Designing a minibinder against a Sporosarcina YceI-like protein

The target was a lipid/polyisoprenoid-binding YceI-like domain-containing protein from Sporosarcina, and the binder was a helical protein of 74 residues. Everything said here about structures and binding was computed, not measured.

Target sequence: MNTWKVDKSASTVGFSVPHMMVSTVTGTFEEFSGELQGNIADLTKTKISFQVIVASIQTKNRDRDLHLCSVDFFDAETFPEMTFSSRAIYNDTDGRYQMSGDLTVKHTTKRAIFCITPQEVTVFGATYFVEGEIKRKDFGLMWNRAIEAGGVMVGEVIDIKMSVVICKGEK

Starting binder: SKKEEKEILRWFAYFLYDLPPELKEEYLKEFKKNGETLKGIFAFLKNPKTQEKYPAMKKVKEKFEEILEELEKQ

Here is the predicted structure of the unmutated complex.
Amino acid sequence: MNTWKVDKSASTVGFSVPHMMVSTVTGTFEEFSGELQGNIADLTKTKISFQVIVASIQTKNRDRDLHLCSVDFFDAETFPEMTFSSRAIYNDTDGRYQMSGDLTVKHTTKRAIFCITPQEVTVFGATYFVEGEIKRKDFGLMWNRAIEAGGVMVGEVIDIKMSVVICKGEK
Amino acid sequence: SKKEEKEILRWFAYFLYDLPPELKEEYLKEFKKNGETLKGIFAFLKNPKTQEKYPAMKKVKEKFEEILEELEKQ
Repeated sequence: MNTWKVDKSASTVGFSVPHMMVSTVTGTFEEFSGELQGNIADLTKTKISFQVIVASIQTKNRDRDLHLCSVDFFDAETFPEMTFSSRAIYNDTDGRYQMSGDLTVKHTTKRAIFCITPQEVTVFGATYFVEGEIKRKDFGLMWNRAIEAGGVMVGEVIDIKMSVVICKGEK
Repeated sequence: SKKEEKEILRWFAYFLYDLPPELKEEYLKEFKKNGETLKGIFAFLKNPKTQEKYPAMKKVKEKFEEILEELEKQ
């Protein structure tokens, strides 16, 4: 069983959320790490962990990035990381995987499901596309009552899209 | 409250700056003409061209009317 590491410089962690029902806020997290233990050609036999540094958020608007990291939302000083640990990974009929695991944001841990699509798998490493949806309110990620206005100013479901490159780690 | 009002204006500004360039310039000009206020947001939402371009804004307008009424009672 081999240990594989996420190559941060070749990988991206992206998200998007509706804004005012007609626009989309798109952003990335620039600092993250992850490990895969097992078989990169058969993820059903693999344990995956992933960590994201909240303060590395980038939405191409500095005021918004600072606001997102404040006590009003992520409270990055108190909760500097978001983490995921896989529980089970299943084959999909389309040559994709469904990954179930524990997502921790702030003080809340909840089950999350991601779709993993292999792009390239070699003896040296692999590339996967990862997609998912997160209901932000499940983790207490809420603005004040005026902003929440039935979810119309800021959407309630966050779309996750990642491109993850892994390479062989040290044993 | 004044704090809530500032937050609403802040998120609306985020929305305007994310718009495509051709729409951004037109709507920022209109928002600034109205003094960058909650009433200015409401004027934007009430504009028939806005509602034609973004039909979903009717629901946003309705929710914003509730917010504005509540803030005026404070």

The target's site included a largely greasy stretch from H19 to S23, a polar patch around D63, R64 and H67, and a mostly nonpolar loop and helix from W143 to V154. The binder faced it mainly with helices 1 and 5. Each step made one or more swaps in the template, the best binder so far.

The first step, E70→D, yielded a binder predicted to grip the target about as firmly as the template. The shorter acid in helix 5 kept the salt bridge to the target's R145, so its length seemed to matter little. The swap was not kept.

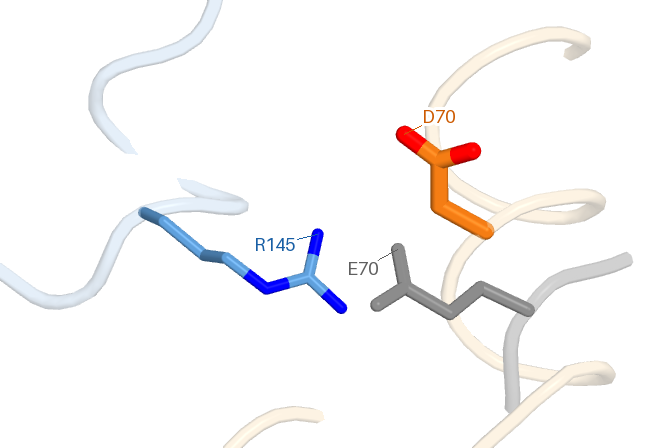
E70→D beside the target's R145, with the old side chain gray, the new one orange and target residues blue. Throughout, dashed lines are the polar contacts of just the one model drawn; the discussion ignores those that don't recur across predictions.

When the binder took on F15→L and D18→Q, the predicted result was a loss of binding. In helix 1, F15 had lain against the target's M20, V22 and S23, while D18 paired with its R64. The variant could not be placed reliably, and losing either the ring or the charge might have been responsible.

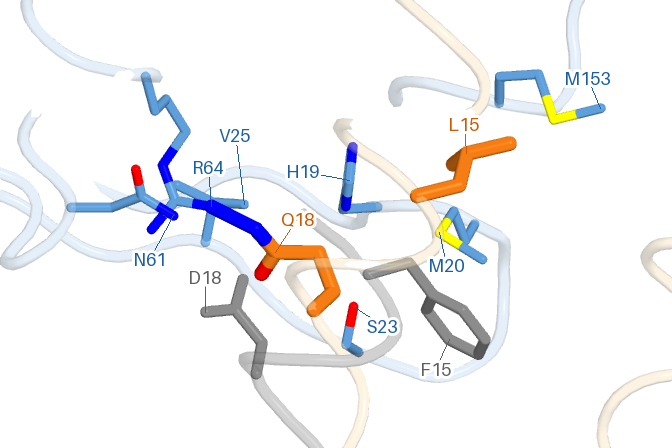
F15→L and D18→Q near the target's M20, S23 and R64.

All told, the variant with E7→M, D18→E and E70→Y was expected to bind no differently. M7 traded a hydrogen bond to the target's H67 for packing and removed a negative charge near its D72. E18 still paired with the target's R64, while Y70 left the R145 salt bridge to rest on A146. Gains and losses may have cancelled, and the template stayed.

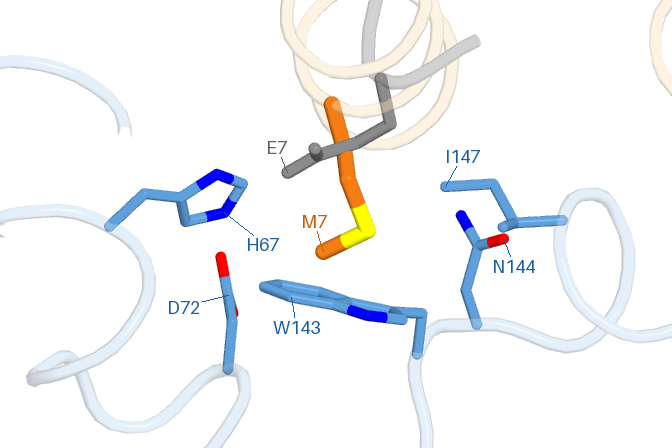
E7→M among the target's H67, D72, W143, N144 and I147.

The variant with F15→M and Y54→L was modelled as comparable to the template in binding. M15 still covered the target's M20 and V22, suggesting that a flexible nonpolar chain could stand in for the ring. Binder loop residue 54 now only grazed V22. Neither swap was kept.

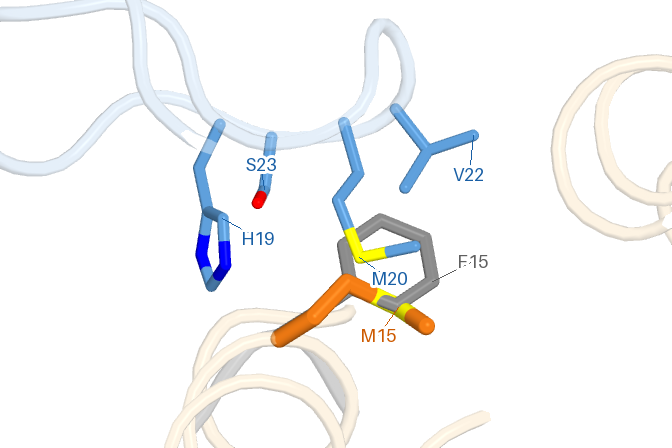
F15→M beside the target's H19, M20, V22 and S23.

L45→V with E70→F gave a binder predicted to hold on about as firmly as before. Position 45, in helix 3, only brushed the target's M20 either way. F70 lay against the target's R145 and A146, again suggesting that the salt bridge there was replaceable. The template was unchanged.

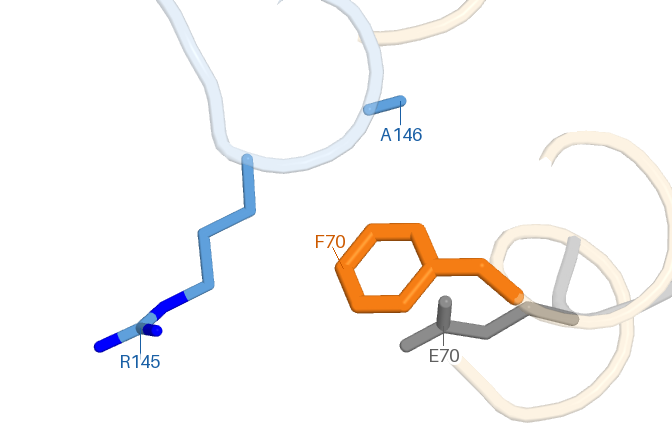
E70→F by the target's R145 and A146, with the old binder laid onto the new pose.

With Y14→W, F15→Y and E70→K, the computed result was weaker binding. The binder's Y14 had packed against the target's D63 and R64 and hydrogen-bonded to H67. No convincing complex emerged. A bulkier ring at 14, a hydroxyl by the greasy stretch or a positive charge near the target's R145 could each have hurt.

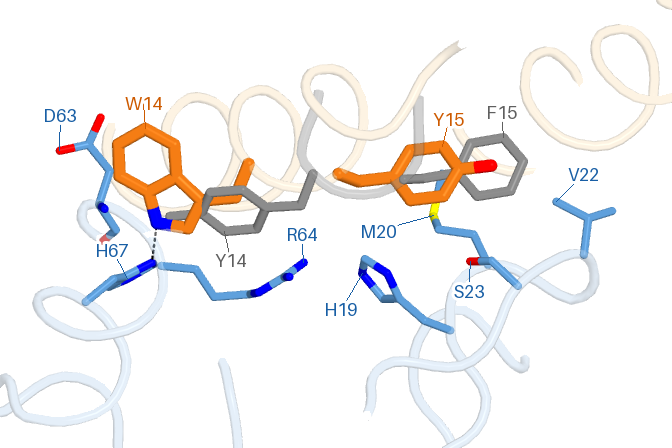
Y14→W and F15→Y near the target's M20, V22, D63, R64 and H67.

The F12→Q variant was predicted to bind more weakly, and its position on the target became uncertain. F12, in helix 1, had rested on the target's M20. A polar amide probably made a poor partner for methionine, and it may also have loosened the binder's own core.

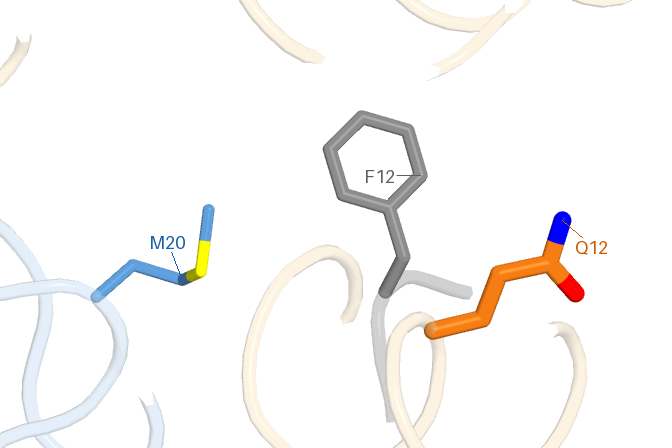
F12→Q near the target's M20, with the variant laid onto the earlier design's pose.

The Y14→P variant was modelled as a weaker binder than the template, with no dependable placement. Proline removed the ring and hydroxyl that had met the target's D63, R64 and H67. Lacking a backbone NH, it probably disturbed helix 1 as well.

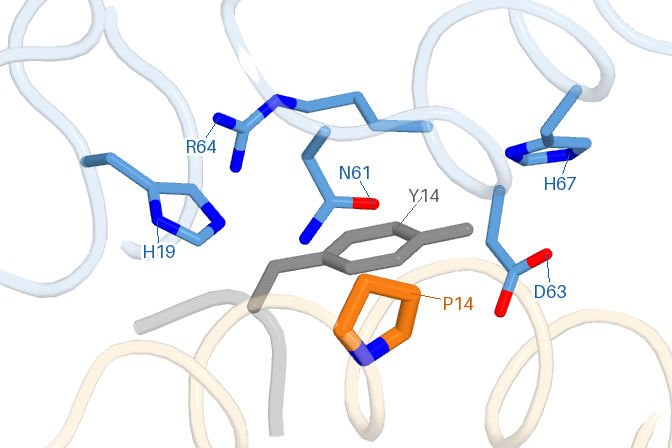
Y14→P near the target's D63, R64 and H67.

I8→A with F15→L produced a binder expected to grip less firmly. Both swaps shrank nonpolar side chains in helix 1, which had touched the target's A146 and its M20, V22 and S23 respectively. The binding arrangement was left unresolved. Both L15 variants had fared poorly, which cast suspicion on it, although it was never tested alone.

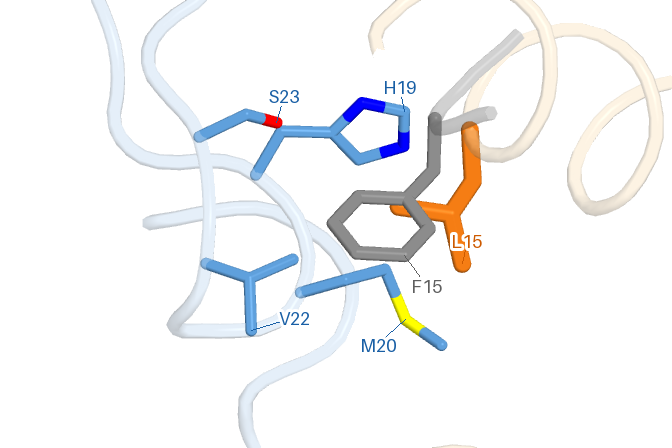
F15→L beside the target's H19, M20, V22 and S23.

When the binder took on K63→L, the predicted result was an improvement in binding. The lysine in helix 5 had touched only the target's V152, whereas leucine also reached M20, G151 and M153. An uncharged, branched side chain probably suited this greasy surface better. Elsewhere, the binder's A56 gained the target's V22, while W11 lost I147. This variant became the template.

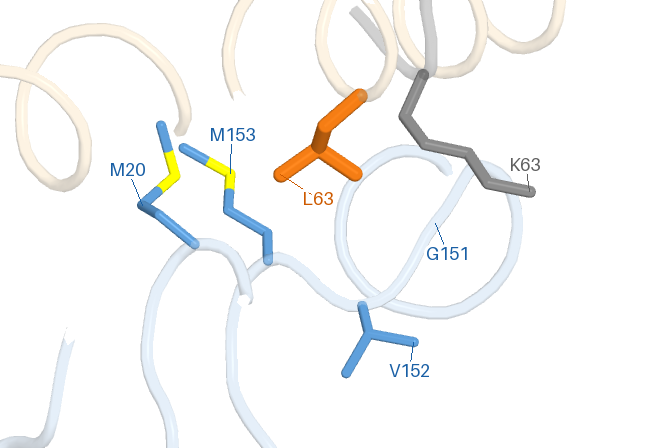
K63→L among the target's M20, G151, V152 and M153, with the old binder laid onto the new pose.

The A56→E variant was computed to bind more weakly and was set aside. Both side chains, in helix 5, touched the target's V22, so the contacts alone did not explain the drop. A carboxylate beside valine may have given up water without finding a polar partner.

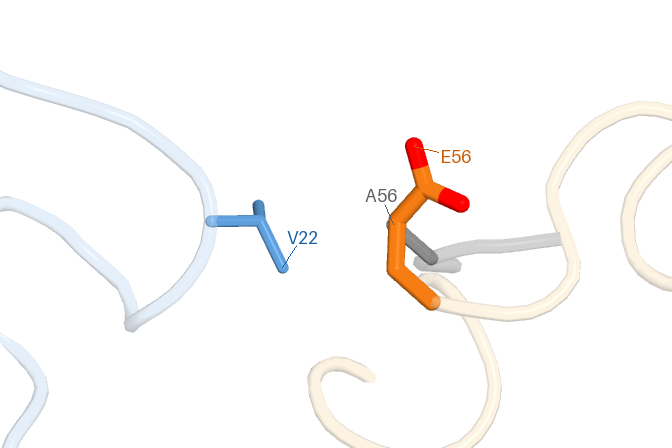
A56→E beside the target's V22.

The variant with I8→V, W11→Q and L19→Q was predicted to be a stronger binder than the template. In helix 1, V8 touched the target only lightly. W11 had spread across the target's H19, R64, W143, M153 and V154. Q11 covered less, resting on I147 and M153, but hydrogen-bonded to H19, where the earlier bond had involved backbone. In the binder's loop, Q19 bonded to the target's S23, whereas leucine had made no lasting contact. Well-placed amides may have outweighed the lost bulk, though no swap could be credited alone. All three were carried forward.

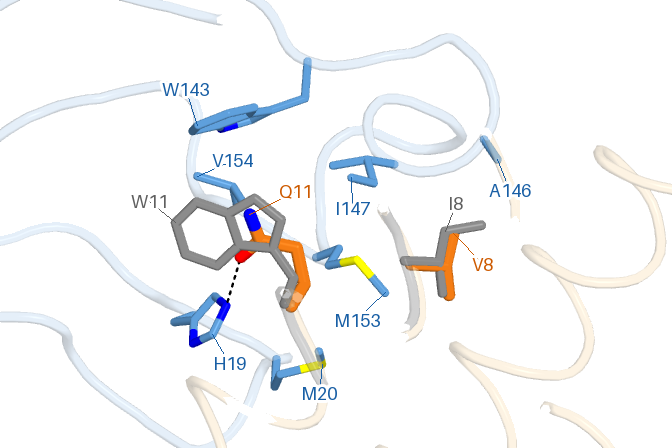
W11→Q and I8→V near the target's H19, W143, I147 and M153.

T50→I with E66→K yielded a binder expected to grip about as firmly as the template. Position 50, in helix 4, stayed clear of the target. K66, in helix 5, newly touched the target's G150, which offered no charge to pair with. Neither swap was retained.

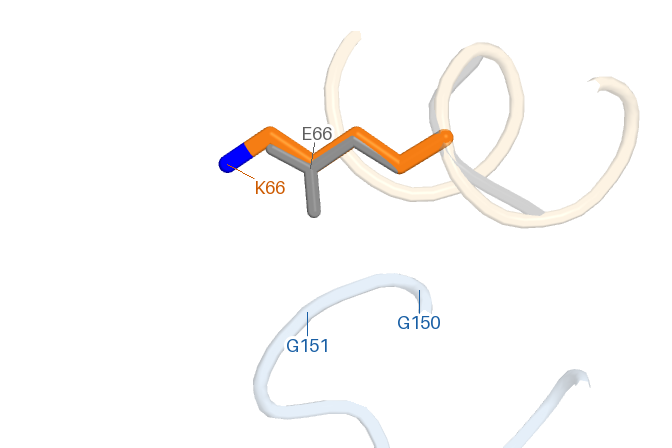
E66→K near the target's G150 and G151.

With E7→W, Q19→E and L63→M, the predicted result was a large loss of binding. The swaps replaced the binder's hydrogen-bond partners for the target's H67 and S23, along with the leucine lying on M20, M21, V152 and M153. No trustworthy complex was obtained, so the blame could not be divided.

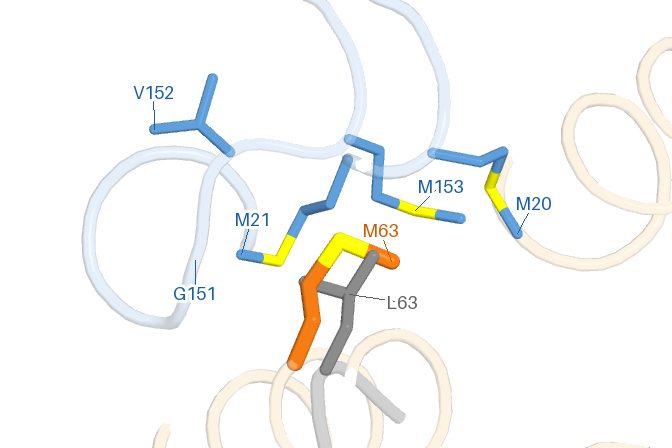
L63→M among the target's M20, M21, G151, V152 and M153.

The K61→A variant was modelled as binding more weakly and was dropped. Neither side chain at this helix 5 position kept steady contact with the target. Yet the binder's E4 and Q19 lost hydrogen bonds to the target's N144 and S23, and E70 left A146. The effect was presumably indirect, perhaps through the binder's own shape.

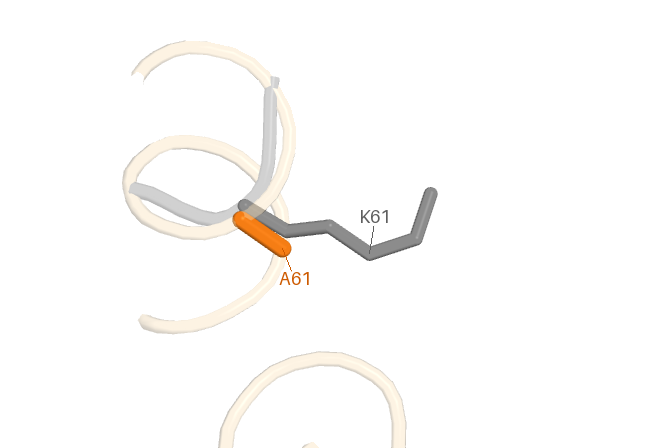
K61→A, with no target residue close enough to be drawn.

The variant with Y17→D and F64→L was computed to be a stronger binder than the template. In helix 1, Y17 had bonded to the backbone of the target's K60 and leaned on N61, whereas D17 hydrogen-bonded to N61. In helix 5, L64 kept the target's M20 but released M153. The binder's E4 also lost a salt bridge to the target's R145 and gained packing on I147. The smaller side chains may have let the helices settle better, and both were carried forward.

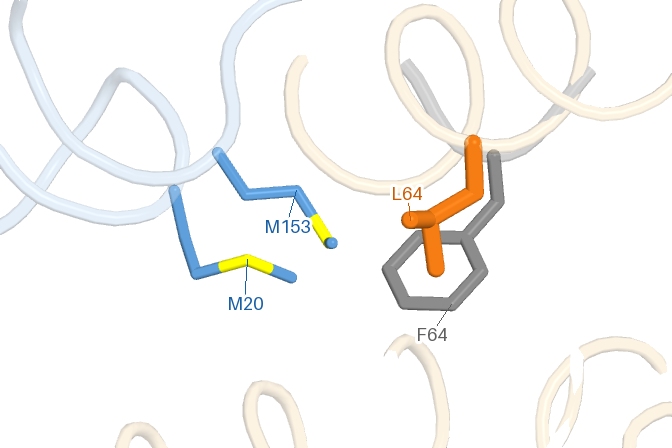
F64→L near the target's M20 and M153.

L64→F with E70→T gave a binder predicted to grip less firmly. The restored phenylalanine regained the target's M153, and T70 touched its A149 and G150 just as glutamate had. The contacts did not account for the decline, and the template stayed.

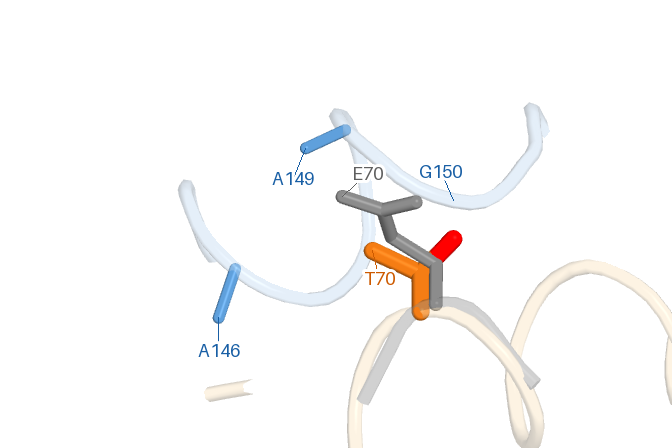
E70→T near the target's A146, A149 and G150.

The best design overall carried I8→V, W11→Q, Y17→D, L19→Q, K63→L and F64→L. It was predicted to bind far better than the starting binder, with a confidently modelled interface.

Final binder: SKKEEKEVLRQFAYFLDDQPPELKEEYLKEFKKNGETLKGIFAFLKNPKTQEKYPAMKKVKELLEEILEELEKQ

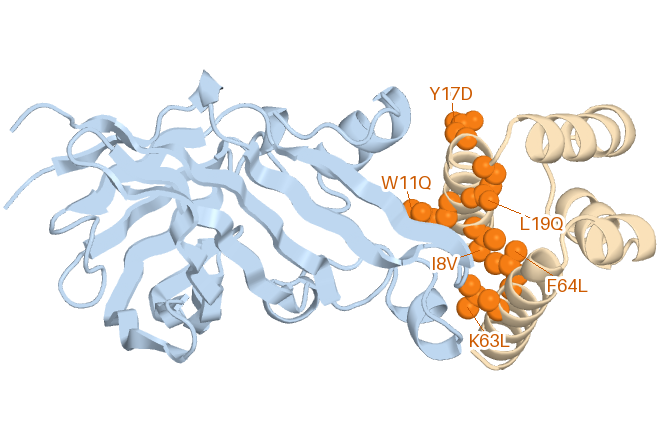
The whole final complex, with the target pale blue, the binder pale orange and the side chains that differ from the start as orange spheres.

The predictions favored nonpolar cover for the target's M20 to V22 and G151 to M153. Leucine at binder position 63 was the clearest single gain, supported by F15, A56, V60, L64 and I67. Methionine appeared tolerable at 15, and F12 was worth preserving.

Around that patch, the predictions favored matched polar groups: Y14 against the target's D63 and R64, an acid at 18 for R64, and Q11, D17 and Q19 for the target's H19, N61 and S23. The last three, like L64, arrived with other swaps, so their separate worth remained uncertain. Binder position 70 accepted several side chains.

The models argued against glutamine at binder position 12, proline at 14, glutamate at 56 and, less certainly, leucine at 15. They also favored keeping the binder's K61, even though it made no steady contact with the target.